Engineer: What surface of the target does this binder cover?

Analyst: An exposed strand and the helices beside it, on an amidohydrolase-related domain-containing protein from Didymellaceae. The 93-residue minibinder pairs its fifth strand with that strand and lays its second helix alongside. All structures and effects here are computed predictions, with no binding measurements behind them.

Engineer: The target sequence is MTILRLYLNGVFDQYPQLRLVIARPGTLPSLLPRIDMILDNIPAVDKPQRTFLEVWQHNFYLTTADTLDLSSLRPLLEQIPTDRVLYASLYPLEERGRSLMVALKESEFLTDEEWDNLAWKNAEQLFKLKMPETGPYNVNMRTRAEPGQHAVIV

The starting binder is EERKTFKSAKEAVEYVREYYRENGSPELFPIQVSLRPGGKPEVPFTLARDSEGRVFLSFVEDGEDIIILFNDDDEERQFEAIEKILKEVVKRR

Here is the predicted structure of the unmutated complex.
């Protein structure tokens, strides 16, 4: 797992401002306990100063691009701070993403502020430092899906 | 569309830095990196620098699209980080 190798090489200690966006997180959040077990087997002298959980909570962002319904989204939102989650659609299936955000709002699982953060404010803050003349940052993420599909952060 | 293939992360970073030095940073510039000899498949990635000097690296890992955003005023630090990350990405089988 490349993310774990980056962590163990001290990348986040050396470059603490580095931010990592996982556009299609898949099952990664459910793997966190296994990552903790793997790291527990490594001597402390061979590990970075920052813990993996600290790096996960402060340097990682996840998107909703491969989240298909509310039942998949709620576990994701319980495992990562909502200010680290970005709404993204999966082009050309954008309607699915919009419907998910409507369902999320109607469910009242999030406060209005948390919903706004996920829907657009988190992405605005992450990307805004260098885009004063343009609207929302449109990042064309490469996906494992074949040509014609890619994640779009709105 | 046509990807540039390099044998090492260092060569890829040097190419991209020279490209941006000569042309500016108008858009994403996709670069493929592969190791020789090998049996290792090419690892496609996108490296881009915007007009504000922010560097973006994107790649796919086990079906997960990953974007790395590095916002540092020191260009040398940005590309040092990118090279280190690319070396780890290409070690993936």
């Amino acid at each position: 797992m490349t993310i774990l190798r980056l962590y163990l090489n001290g990348v986040f200690d050396q470059y603490p401002q580095l931010r990592l966006v996982i556009a299609r997180p898949g099952t990664l959040p459910s793997l966190l306990p296994r990552i903790d077990m793997i790291l527990d087997n490594i001597p402390a002298v061979d590990k970075p100063q920052r813990t993996f959980l600290e790096v996960w909570q402060h340097n990682f962002y996840l998107t909703t691009a491969d989240t298909l319904d509310l039942s998949s989204l709620r576990p994701l939102l319980e495992q990562i701070p909502t200010d680290r989650v970005l709404y993204a659609s999966l082009y050309p299936l954008e309607e699915r993403g919009r419907s998910l955000m409507v369902a999320l709002k109607e469910s009242e699982f999030l406060t209005d502020e948390e919903w706004d953060n996920l829907a657009w404010k988190n992405a605005e803050q992450l990307f805004k430092l260098k885009m004063p003349e343009t609207g929302p940052y449109n990042v064309n993420m490469r996906t494992r899906a074949e040509p014609g599909q890619h994640a779009v952060i709105v | 569309e046509e990807r540039k293939t390099f044998k090492s992360a260092k060569e890829a970073v040097e190419y991209v830095r020279e490209y941006y030095r000569e042309n500016g940073s108008p858009e994403l510039f996709p670069i493929q990196v592969s190791l020789r000899p090998g049996g290792k498949p090419e690892v496609p990635f996108t490296l881009a620098r915007d007009s504000e000097g922010r560097v973006f690296l994107s790649f796919v890992e086990d079906g997960e699209d990953i974007i790395i955003l590095f916002n540092d005023d020191d260009e040398e630090r940005q590309f040092e980080a990118i090279e280190k990350i690319l070396k780890e990405v290409v070690k993936r089988r």

What happens with F to I at position 70 and R to P at position 77 of the binder?

Analyst: The predicted effect is strongly negative. On the fifth strand, I70 loses the ring's contacts with target Y15 and L18. In the second helix, P77 loses a hydrogen bond to the target Q14 backbone and may distort the helix. Either could be responsible, and the starting design remains our reference for comparison.

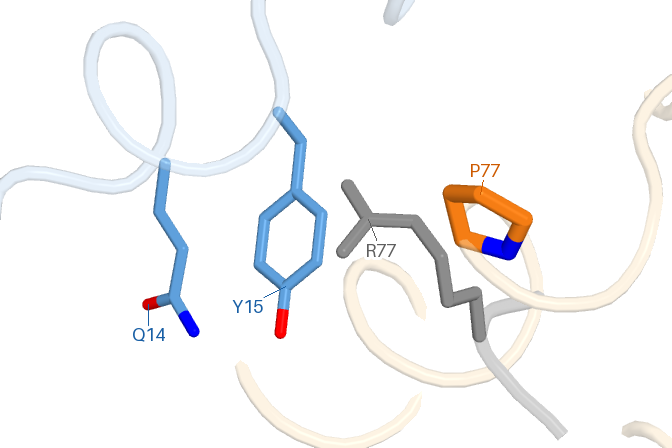
R to P at position 77 near target Q14 and Y15, with the old side chain gray, the new one orange and target residues blue. Only one of the repeated predictions is pictured each time, with dashes for its possible hydrogen bonds; some don't hold up in repeat predictions, and the text doesn't count them.

Engineer: And D to T at position 65 with E to I at position 88?

Analyst: This design is predicted to improve binding and becomes the reference. T65 keeps the backbone pairing with target A23. Helix residue I88 rests against target R5, L6 and N9, trading hydrogen bonding for nonpolar contact that plausibly suits the leucine. Neither replacement is isolated.

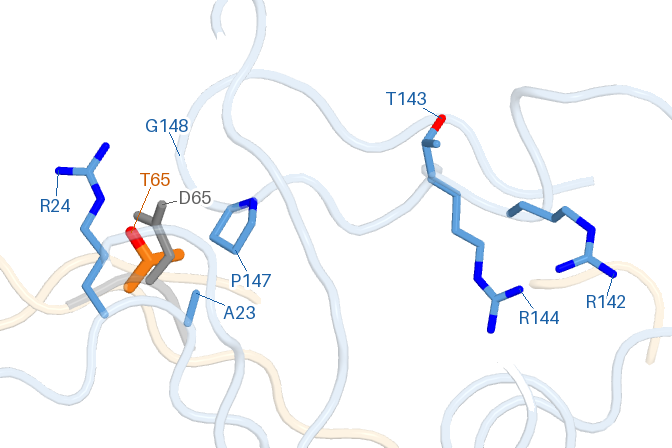
D to T at position 65, with target A23, R24 and T143.

Engineer: What about F to D at position 56 and A to T at position 81?

Analyst: They are computed to be highly unfavorable. F56, on the fourth strand, lay against target F127 and I153, and helix residue A81 against target Y15. The variant cannot be placed reliably, so burying a charge or crowding the helix are only possible explanations.

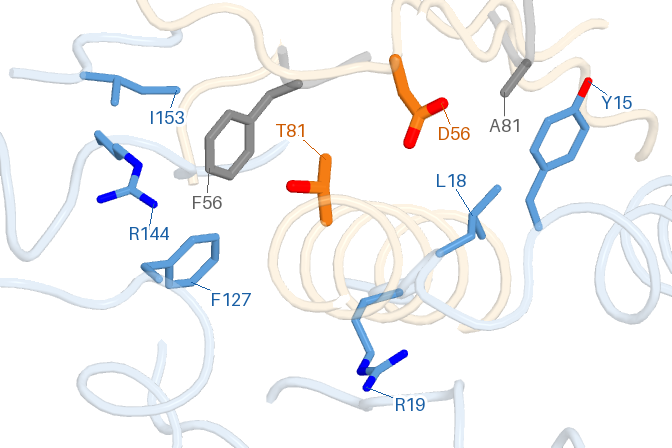
F to D at position 56 and A to T at position 81, overlaid on the earlier pose near target Y15, F127 and I153.

Engineer: Take F to T at position 56, N to Q at position 71 and R to E at position 92.

Analyst: Together they are predicted to strengthen binding, and all carry forward. Loop residue 71 moves from target Q17 and K128 to touch target R19 and hydrogen-bond to the L126 backbone. T56 and E92 make no lasting contact, though E92 removes a positive charge near target R5. The credit cannot be divided, but the ring at 56 appears dispensable.

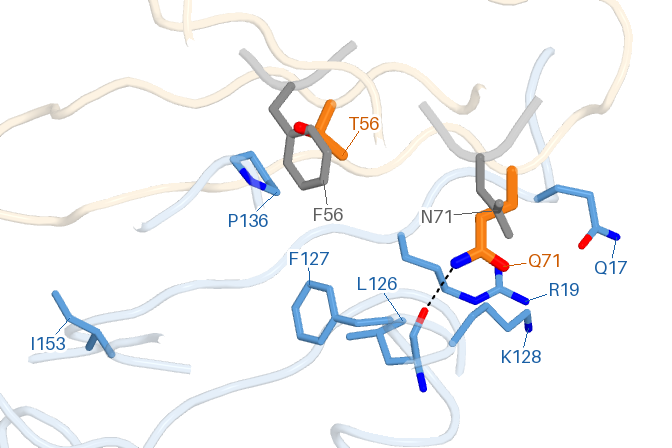
N to Q at position 71 and F to T at position 56, with target R19, L126 and F127.

Engineer: How about L to G at position 28 and Q to P at position 71?

Analyst: They are predicted to be neutral, so the reference stays. Loop position 28 has no stable target contact either way. P71 touches target Q17 instead of R19 and L126, suggesting the glutamine's hydrogen bond matters little.

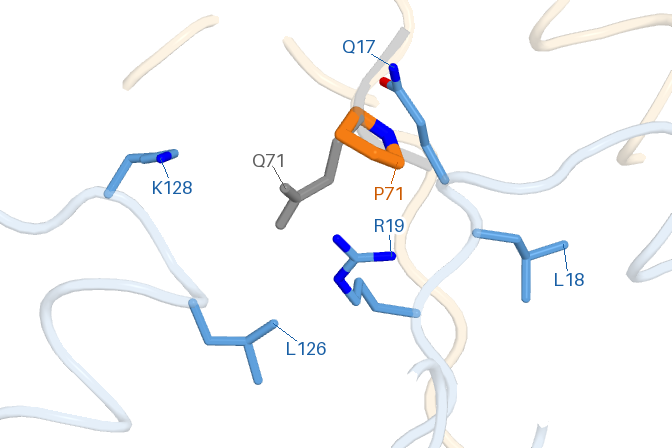
Q to P at position 71, with target Q17, R19 and L126.

Engineer: And E to Q at position 61 with I to K at position 66?

Analyst: Predicted binding is essentially unchanged, and neither is kept. Q61 still touches target T2, without the hydrogen bond. On the pairing strand, K66 loses target L20 but retains I3, perhaps through lysine's long hydrocarbon stem.

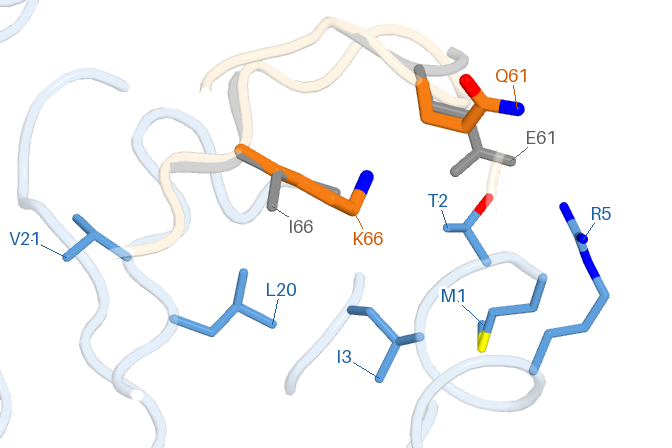
I to K at position 66 and E to Q at position 61, with target T2, I3 and L20.

Engineer: What do E to R at position 27 and K to R at position 91 do?

Analyst: The computed effect is neutral, leaving the reference in place. Loop position 27 engages nothing on the target, and R91, like the lysine, holds a positive charge against target R5.

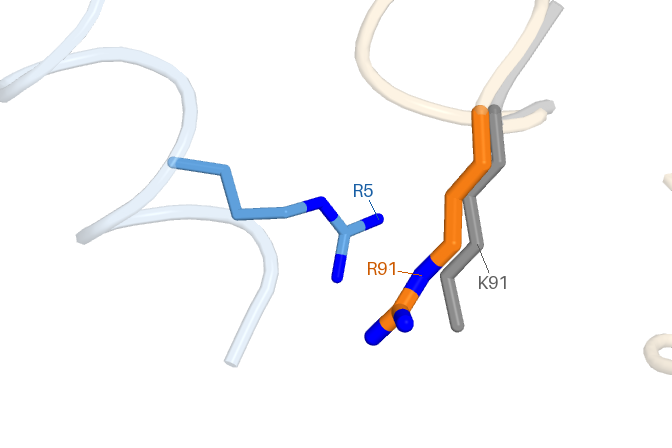
K to R at position 91, beside target R5.

Engineer: Consider G to A at position 63, R to A at position 77 and I to V at position 85.

Analyst: This design is predicted to be neutral and is set aside. Loop position 63 only grazes the target. A77 gives up the bond to target Q14, while the shorter V85 keeps target L6 but loses V11. Both helix positions apparently tolerate trimming.

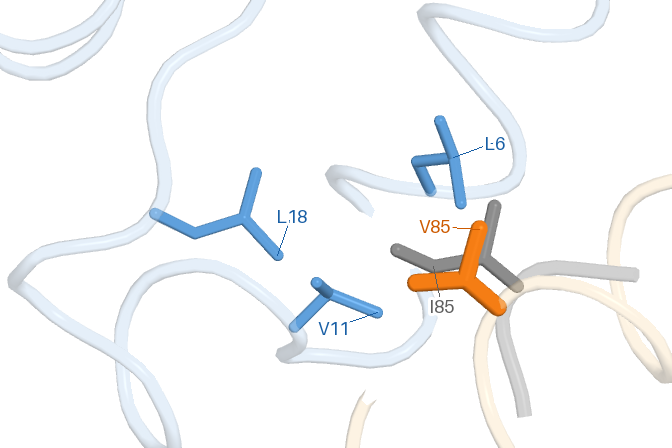
I to V at position 85, with target L6, V11 and L18.

Engineer: And L to Y at position 69, R to S at position 77 and I to V at position 85?

Analyst: That combination is predicted to impair binding. Y69 keeps its backbone pairing with target R19 and contact with F127, adding V21. S77 and V85 lose much the same contacts as in the previous, neutral design, so suspicion falls on tyrosine's bulk, although serine may also destabilize the helix.

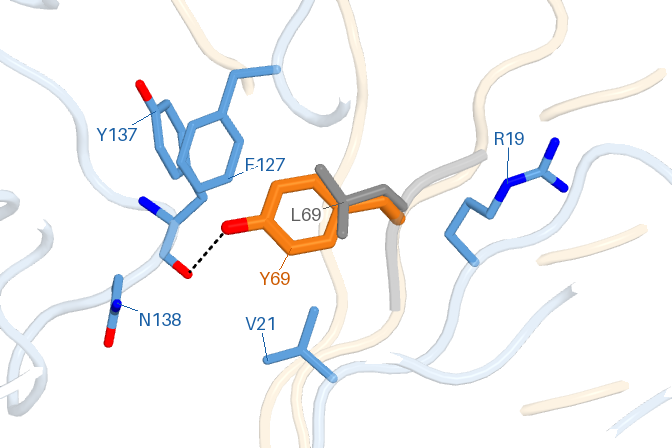
L to Y at position 69, with target R19, V21 and F127.

Engineer: What about E to M at position 27 with L to H at position 69?

Analyst: The predicted effect is negligible, and the reference stands. M27 makes no regular contact. H69 preserves the pairing and the contact with target F127, and hydrogen-bonds to the target L126 backbone. A ring smaller than tyrosine's seems to fit.

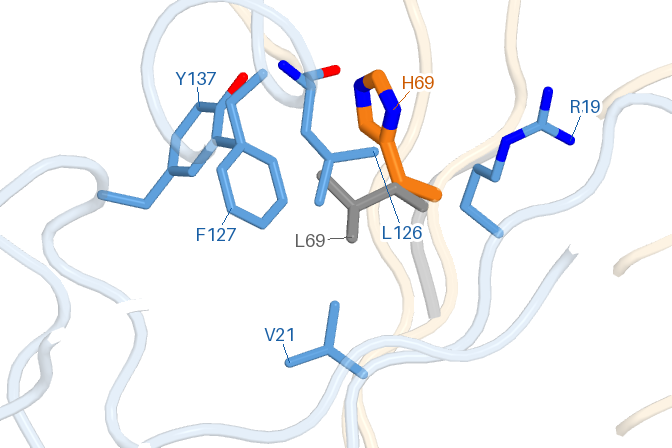
L to H at position 69, with target R19, L126 and F127.

Engineer: How do T to E at position 65 and I to L at position 66 fare?

Analyst: They are predicted to be beneficial, giving a new reference. Still paired with target A23, the longer E65 reaches target R24, M141 and H150 and hydrogen-bonds to the A151 backbone. L66 adds target T2 and I22 to I3 and L20. The binder also shifts: its E61 leaves target T2, while its D62 bonds to that threonine and forms a salt bridge with target R5. Better reach and nonpolar fit may both contribute.

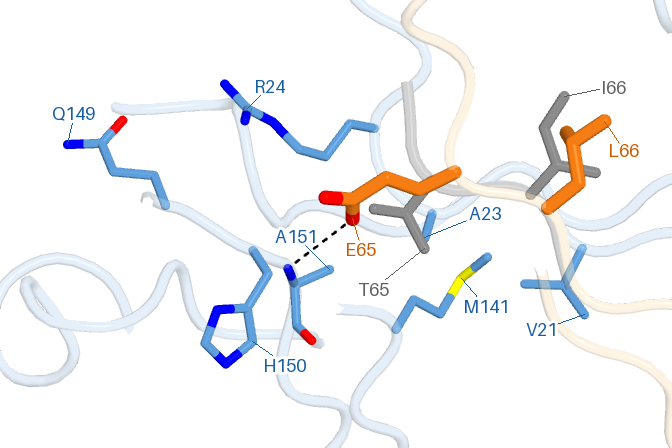
T to E at position 65 and I to L at position 66, with target A23, R24, M141 and H150.

Engineer: Then D to E at position 62 and E to N at position 92?

Analyst: The predicted effect is negative. Loop residue E62 keeps the salt bridge but bonds to the backbone of target M1 and T2. N92 now touches target R5, which binder K91 leaves. These contacts don't clearly explain the decline.

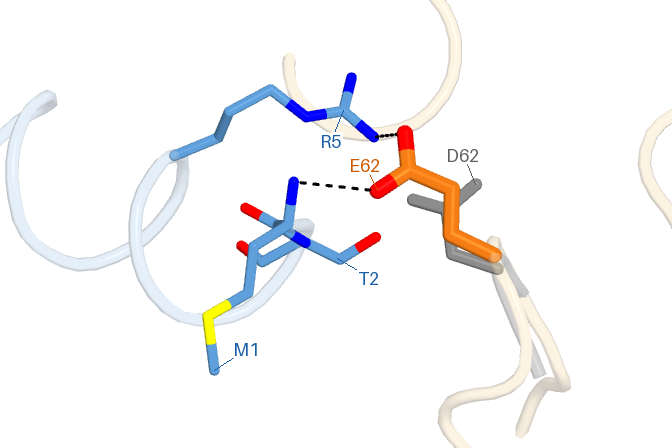
D to E at position 62, with target M1, T2 and R5.

Engineer: And S to L at position 51, S to T at position 58 and E to N at position 92?

Analyst: They are predicted to weaken binding. Loop residue L51 loses a hydrogen bond to the target K128 backbone, strand residue T58 leaves target M141, and N92 again meets target R5. This design and the previous one share N92, which makes it a suspect, though unproven.

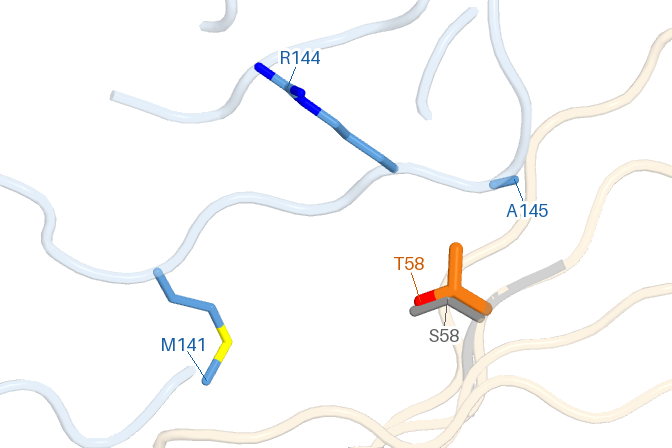
S to T at position 58, with target M141 and R144.

Engineer: What of E to D at position 1, D to R at position 62 and I to T at position 85?

Analyst: This design is predicted to be severely deleterious. Position 1 has no consistent target contact. R62 reverses a charge and loses both target T2 and R5. T85 gains a hydrogen bond to target N9 but leaves V11, putting a hydroxyl beside nonpolar L6. Either of those two replacements could be costly.

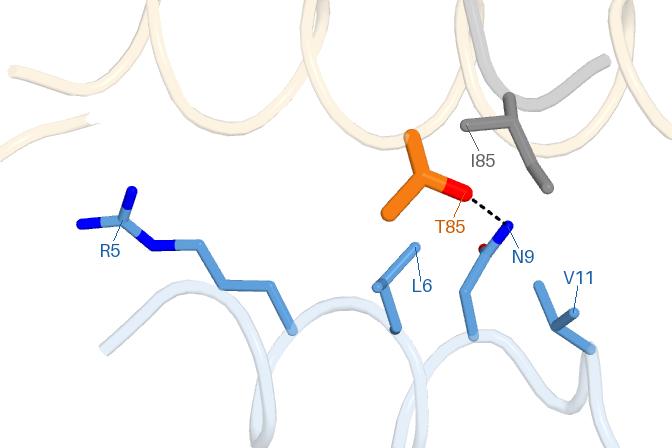
I to T at position 85, with the old binder overlaid on the new pose near target L6, N9 and V11.

Engineer: How about E to V at position 65 and I to Y at position 85?

Analyst: The pair is computed to be very unfavorable. V65 keeps the strand pairing but loses target R24, H150 and A151. Y85 touches target L6 without V11 and may be too large there. The binder shifts, and its D62 loses the salt bridge.

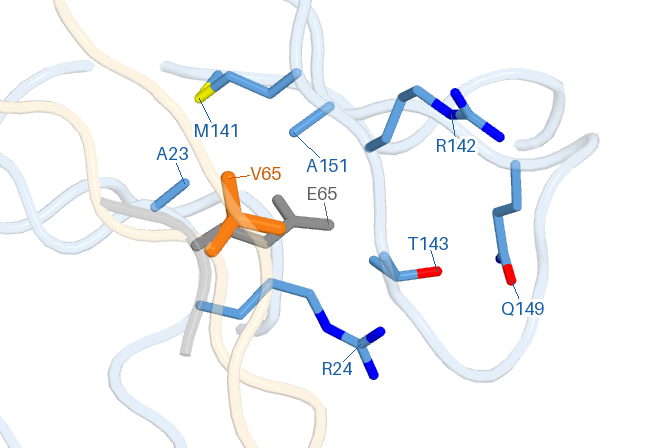
E to V at position 65, with target A23, R24, M141 and A151.

Engineer: And S to L at position 51 with T to I at position 56?

Analyst: These are predicted to be neutral and are not adopted. L51 loses the hydrogen bond and merely brushes target K128 and L129, while I56 skims target F127. This suggests the earlier decline with L51 owed more to its companions.

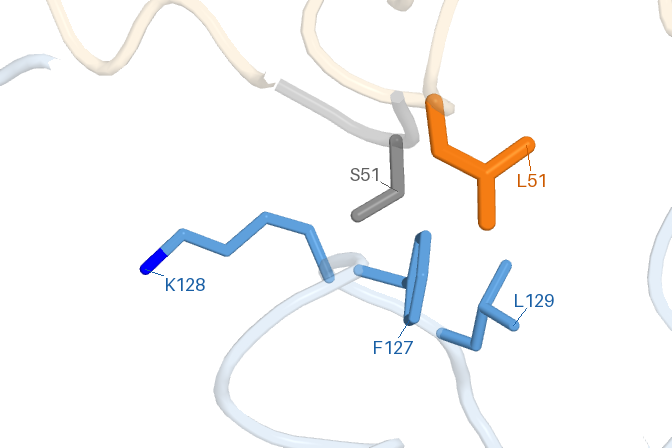
S to L at position 51, with target F127, K128 and L129.

Engineer: Which design comes out best overall?

Analyst: The one carrying T56, E65, L66, Q71, I88 and E92. Its interface is confidently modelled, and predicted binding is far better than at the start. Its sequence is EERKTFKSAKEAVEYVREYYRENGSPELFPIQVSLRPGGKPEVPFTLARDSEGRVTLSFVEDGEELIILFQDDDEERQFEAIEKILKIVVKER

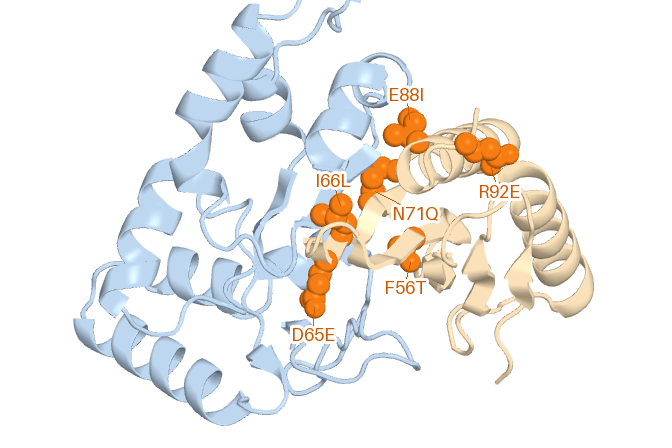
The final complex, with the target pale blue, the binder pale orange and side chains that differ from the start as orange spheres.

Engineer: So what does this target want from a binder?

Analyst: The predictions favor a strand whose positions 65, 67 and 69 pair with the backbone of target A23, V21 and R19. Along it, they favor a long glutamate at 65, leucine at 66, and nonpolar I68 and F70 against target L18, with leucine or histidine at 69. On the helix, they favor small A81 against target Y15, and isoleucine or valine at 85 with isoleucine at 88 over target L6. Aspartate at 62 complements target R5.

They disfavor designs with arginine at 62, valine at 65, threonine or tyrosine at 85, proline at 77 with isoleucine at 70, or aspartate at 56 with threonine at 81. Tyrosine at 69 and asparagine at 92 accompany smaller predicted losses. Every replacement came with others, so each single-position preference remains an inference.